# Fitting a nanobody to a lysozyme inhibitor domain

A binder for this site must cover exposed aromatic side chains on a β-sheet while accommodating the charged groups around them. Burying rings away from water is usually favorable, but burying a charge without a partner is costly. The target is a C-type lysozyme inhibitor domain-containing protein from Alphaproteobacteria, and the binder is a nanobody. All structures and outcomes here come from computation, and none has been checked by experiment.

Target sequence: MKRVLIGLVAALSVAACDKPKESNAIIRTCGDYDVEITLSDTGDTINATINGDAATLNHAISASGARYVGVLNDTDVTLWNKGEDWTLFLGDDDTAVAIECVAK

Starting nanobody: QVKLQESGGGLVQPGGSLRLSCASSVPIFSNYYIGWYRQAPGKQRELVAGILNERLITYADSVKGRFTISRDDAKNTVFLQMNSLTTEDTAVYYCNAERVFGSSGAQYWGQGTQVTVSS

Numbering is sequential along each chain, not by an antibody scheme. Each mutant is built on and compared with the baseline, the best design so far. Residues belong to the nanobody unless marked as the target's.

## Mutant 1

Isoleucine in place of Asn53, proline in place of Val100 and serine in place of Gly102 are predicted to diminish binding sharply. Pro100 still rests on target Trp80 and Phe89, but the backbone hydrogen bond to target Thr78 moves from position 102 to 100. In CDR2, Leu52 loses target Trp80 and Thr87, suggesting that CDR3 changes can unseat a neighboring loop.

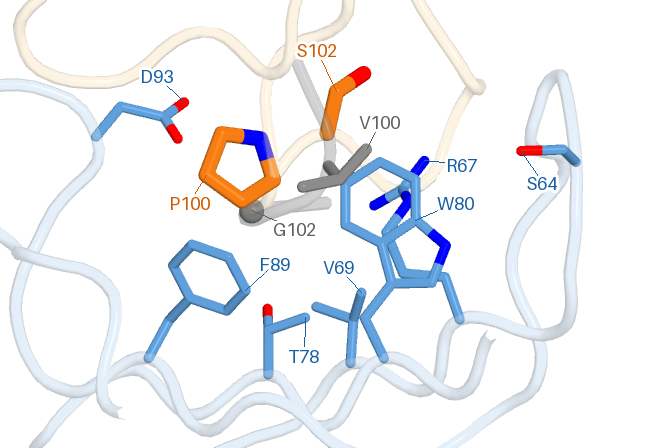
Pro100 and Ser102 near target Arg67, Thr78, Trp80 and Phe89, with old side chains gray, new ones orange and target residues blue. Throughout, dashed lines are the polar contacts of just the one model drawn; the description keeps to bonds found in a majority of the models.

## Mutant 2

With isoleucine in place of Asn53, alanine in place of Glu54 and proline in place of Val100, the predicted effect is negative. Ile53 gains packing against target Glu100, position 54 stays out of contact, and Pro100 keeps valine's aromatic partners. The contacts do not explain the decline.

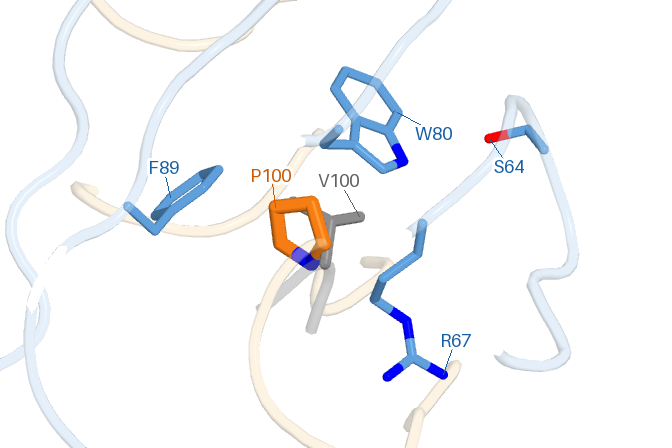
Proline in place of Val100, near target Trp80 and Phe89.

## Mutant 3

Proline in place of Gly102, alone, has a strongly negative predicted effect. The backbone of this CDR3 glycine hydrogen-bonds to target Arg67 and Thr78, whereas the mutant cannot be placed reliably on the target. Proline lacks an amide hydrogen and restricts backbone angles, so it probably cannot reproduce that arrangement.

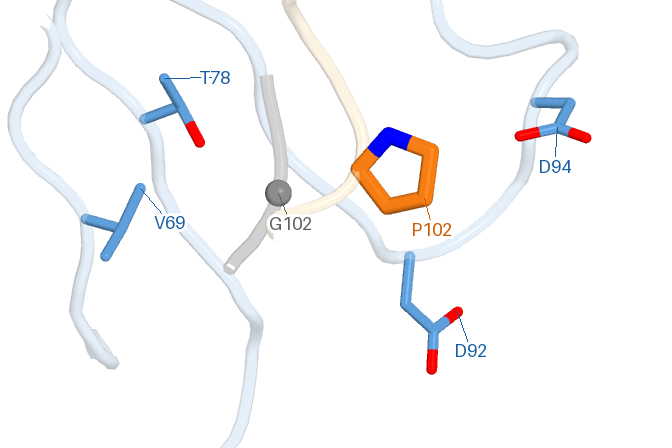
Proline in place of Gly102, near target Val69 and Thr78.

## Mutant 4

Isoleucine in place of Leu52, isoleucine in place of Val100 and lysine in place of Gly102 are predicted to diminish binding greatly. No dependable complex emerges. Both isoleucines reshape the packing on target Trp80, while lysine brings bulk and positive charge toward target Arg67. Any of these could be responsible.

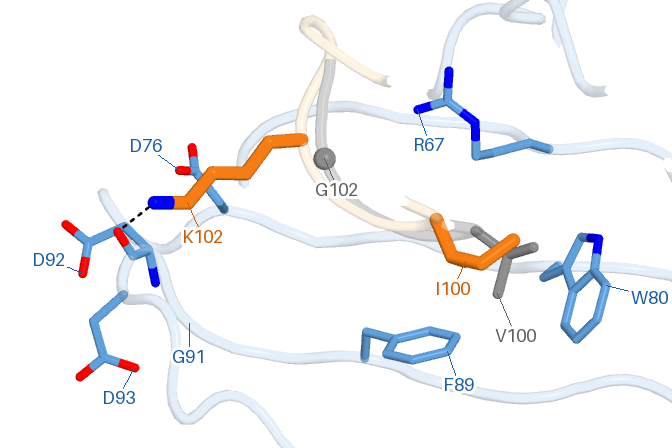
Ile100 and Lys102 near target Arg67, Trp80 and Phe89.

## Mutant 5

For aspartate in place of Tyr33, the predicted effect is large and negative. This CDR1 ring lies against target Ser64, Trp80 and Lys82, and without it the binding geometry becomes uncertain. A short carboxylate probably cannot replace that broad surface, even with a lysine nearby.

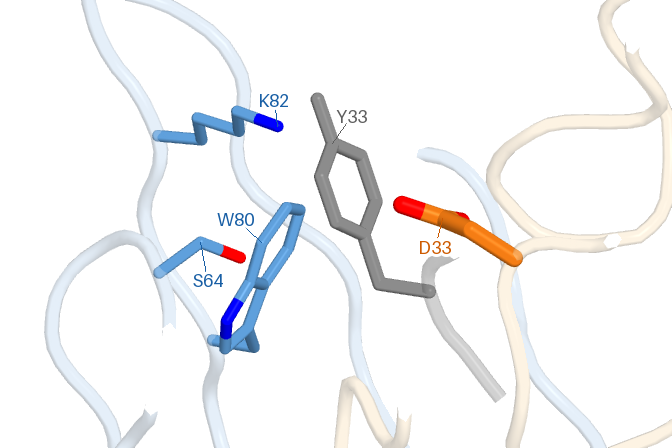
Aspartate in place of Tyr33, near target Ser64, Trp80 and Lys82.

## Mutant 6

Tyrosine in place of Arg99, isoleucine in place of Ser104 and glutamate in place of Gly105 are predicted to diminish binding. All three original CDR3 residues only graze target Arg67. Tyr99 and Ile104 now form backbone hydrogen bonds to it, and Glu105 reaches target Ile61. However, Tyr33 loses target Ser64 and Glu98 stops packing on target Ser62, so the gains may come at the expense of the existing fit.

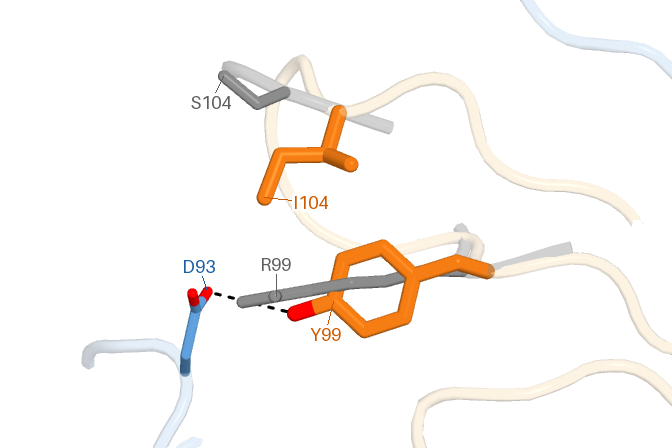
Tyr99 and Ile104 near target Asp93.

## Mutant 7

Alanine in place of Glu54 is predicted to boost binding, and this mutant becomes the baseline. Neither side chain at this CDR2 position makes a lasting contact, so direct interactions offer no explanation. Removing a negative charge may ease the approach to an acidic surface.

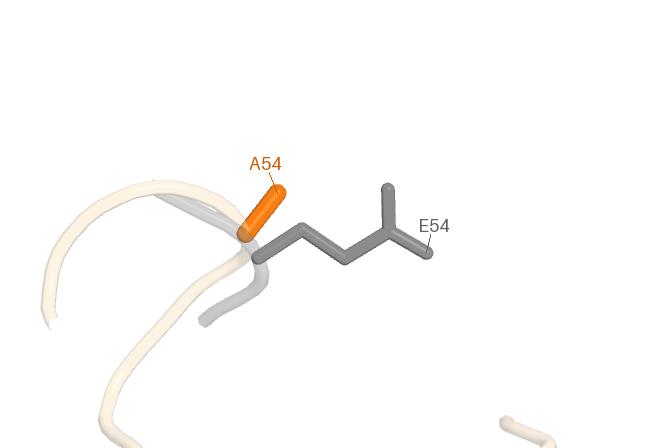
Alanine in place of Glu54, with no target residue close enough to draw.

## Mutant 8

Asparagine in place of Leu56, serine in place of Thr58 and proline in place of Arg99 have a strongly negative predicted effect. The nanobody shifts: position 56 trades target Trp80 and Asp85 for target Ala98, and Ser58 loses target Lys82. Proline also removes the salt bridge that Arg99 makes to target Asp93 in this baseline. Tyr33 and Leu52 lose packing too, suggesting that several supports give way together.

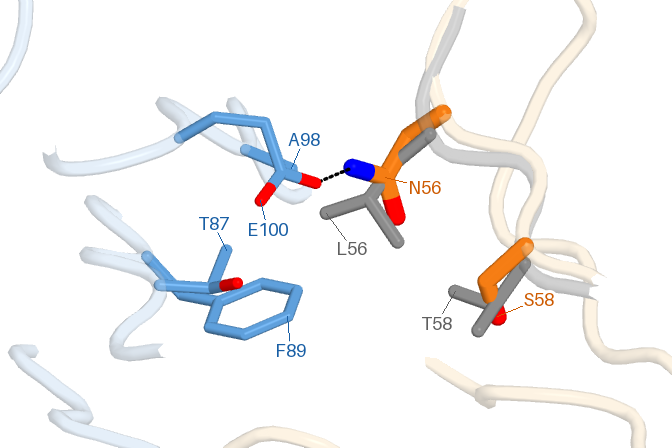
Asn56 and Ser58 near target Thr87, Ala98 and Glu100, with the old binder laid onto the new pose.

## Mutant 9

The predicted effect of tyrosine in place of Ser30, threonine in place of Leu52 and asparagine in place of Arg99 is severely negative. The model finds no trustworthy arrangement. Threonine offers target Trp80 less hydrophobic surface, asparagine cannot form the salt bridge, and tyrosine adds bulk where CDR1 only skims the sheet. Their contributions cannot be separated.

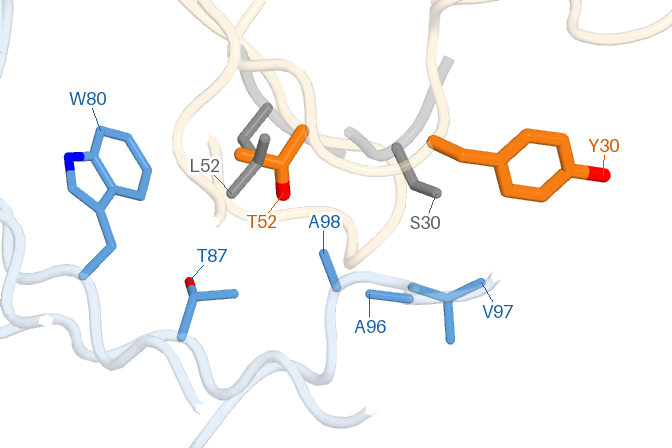
Thr52 and Tyr30 near target Trp80, Thr87 and Ala98.

## Mutant 10

With isoleucine in place of Asn53, asparagine in place of Ser103 and glutamate in place of Ser104, the predicted effect is positive, and all three join the baseline. Ile53 packs against target Ala98 and Glu100, where asparagine made only a glancing contact. Asn103 hydrogen-bonds to target Asp92 through both backbone and side chain, while Glu104, like serine, only brushes target Arg67. Asn31 and Tyr32 gain hydrogen bonds to target Asp94, and Arg99 switches its salt bridge to that residue.

A better hold on the acidic loop plausibly helps, though no substitution is isolated. With Ile53 and Ala54 now both retained, Pro100 becomes the likeliest liability in mutant 2.

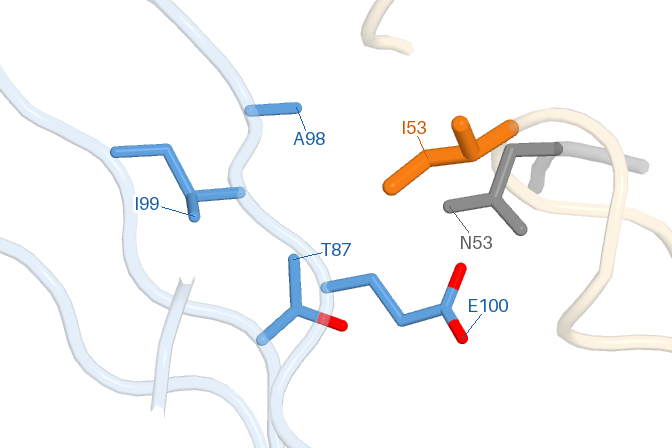
Isoleucine in place of Asn53, near target Ala98 and Glu100.

## Mutant 11

Isoleucine in place of Ser30, serine in place of Thr58 and aspartate in place of Glu104 are predicted to diminish binding. Ile30 finds no steady partner, and Asp104 remains peripheral. Without threonine's methyl group, position 58 scarcely reaches target Lys82. Asn31 and Tyr32 also let go of target Asp94, which may add to the cost.

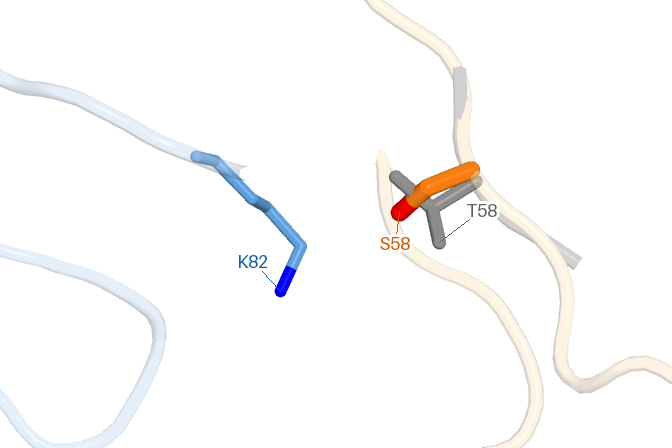
Serine in place of Thr58, beside target Lys82.

## Mutant 12

Tyrosine in place of Ser30, phenylalanine in place of Leu56 and threonine in place of Gly102 give a large negative predicted effect. No convincing complex forms in the model. Every substitution adds bulk, so crowding is plausible, whether near target Asp85, where Leu56 packs, or where Gly102 meets target Arg67 and Thr78.

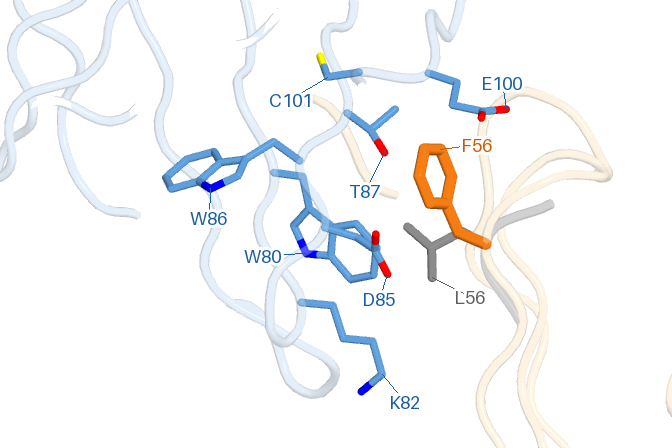
Phenylalanine in place of Leu56, near target Lys82 and Asp85, with the mutant laid onto the earlier design's pose.

## Mutant 13

Valine in place of Glu98, asparagine in place of Val100 and tryptophan in place of Gly105 are predicted to diminish binding severely. The nanobody's placement becomes unreliable. Valine cannot supply Glu98's hydrogen bonds to target Ser62, Ala63 and Ser64, and asparagine puts a polar group against target Trp80 and Phe89. Either could be costly, as could tryptophan's bulk.

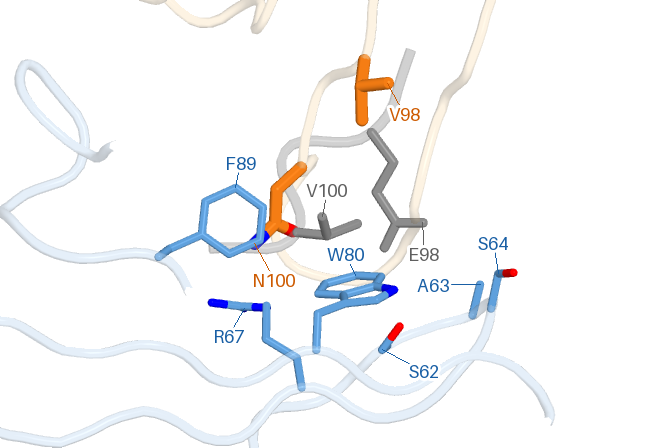
Asn100 and Val98 near target Ser62, Ser64, Trp80 and Phe89.

## Mutant 14

For leucine in place of Arg99, serine in place of Asn103 and aspartate in place of Glu104, the predicted effect is strongly negative. No clear binding mode remains. Leucine cannot form the salt bridge to target Asp94, and serine may fall short of target Asp92. Earlier baselines tolerate Ser103, so that reversal alone is an unlikely explanation.

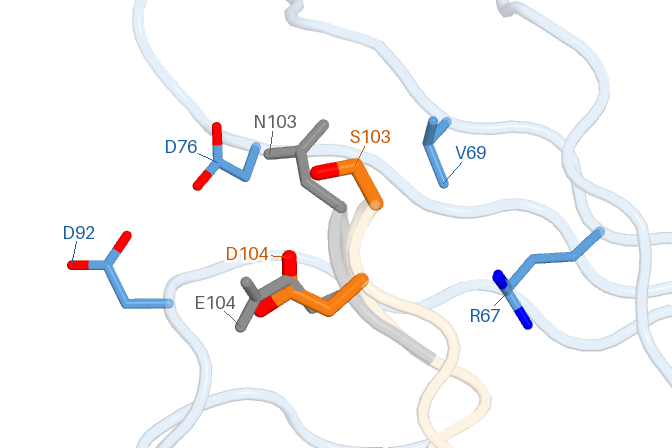
Ser103 and Asp104 near target Arg67 and Asp92.

## Mutant 15

Methionine in place of Leu52, isoleucine in place of Val100 and glutamate in place of Gln107 are predicted to diminish binding substantially. Met52 keeps the aromatic contacts but loses target Thr87, Ile100 additionally engages target Arg67, and position 107 stays marginal. Asn31 and Tyr32 lose their hydrogen bonds to the target's acidic loop. Even conservative changes in the center may displace the rim.

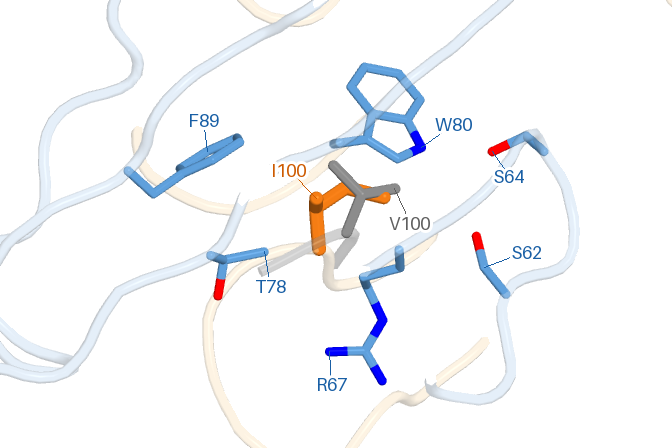
Isoleucine in place of Val100, near target Arg67, Trp80 and Phe89.

## Mutant 16

Phenylalanine in place of Asn31, asparagine in place of Leu56 and tyrosine in place of Phe101 have a negative predicted effect. Phe31 packs on target Phe89 and Ala96 but gives up asparagine's hydrogen bonds to the target backbone. Asn56 hydrogen-bonds to target Thr87 and Glu100, leaving target Asp85. Tyr101 bonds to target Gly91 but loses target Thr78 and Asp94. Tyr32 also releases target Asp94, and the gains apparently fail to compensate.

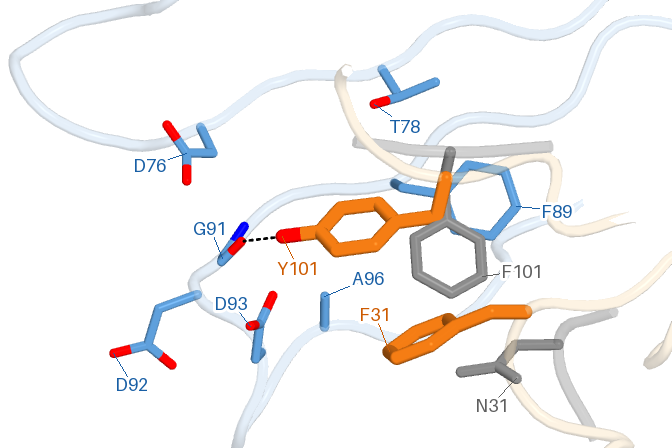
Tyr101 and Phe31 near target Thr78, Phe89, Gly91 and Ala96.

## What this target wants

The best design is mutant 10, carrying Ile53, Ala54, Asn103 and Glu104. It has a confidently modelled interface and is predicted to bind much better than the starting nanobody.

Final sequence: QVKLQESGGGLVQPGGSLRLSCASSVPIFSNYYIGWYRQAPGKQRELVAGILIARLITYADSVKGRFTISRDDAKNTVFLQMNSLTTEDTAVYYCNAERVFGNEGAQYWGQGTQVTVSS

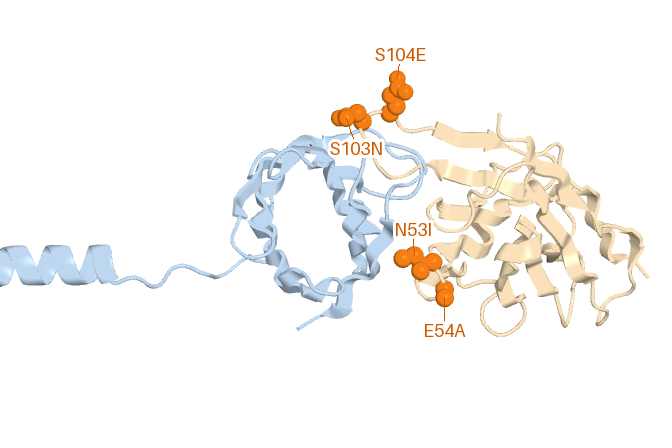
The final complex, with the target pale blue, the binder pale orange and side chains that differ from the start as orange spheres.

The predictions favor a closely fitted hydrophobic center over target Trp80 and Phe89: an aromatic ring at 33, leucine at 52, valine at 100 and phenylalanine at 101. Ile53, Leu56 and Thr58 extend the packing along the sheet.

Around that center, they favor well-placed polar partners. Glu98 holds the target loop from Ser62 to Ser64, and the Gly102 backbone meets target Arg67 and Thr78. Asn31, Tyr32, Arg99 and Asn103 engage the target's acidic loop at Asp92 and Asp94.

The clearest things to avoid, each tested alone, are aspartate at 33, proline at 102 and glutamate rather than alanine at 54. Other replacements at 52, 99, 100 and 102 appear only in unfavorable combinations, which argues for caution without convicting any one. Above all, the predictions discourage adding contacts at the expense of the central packing or the hold on the acidic loop.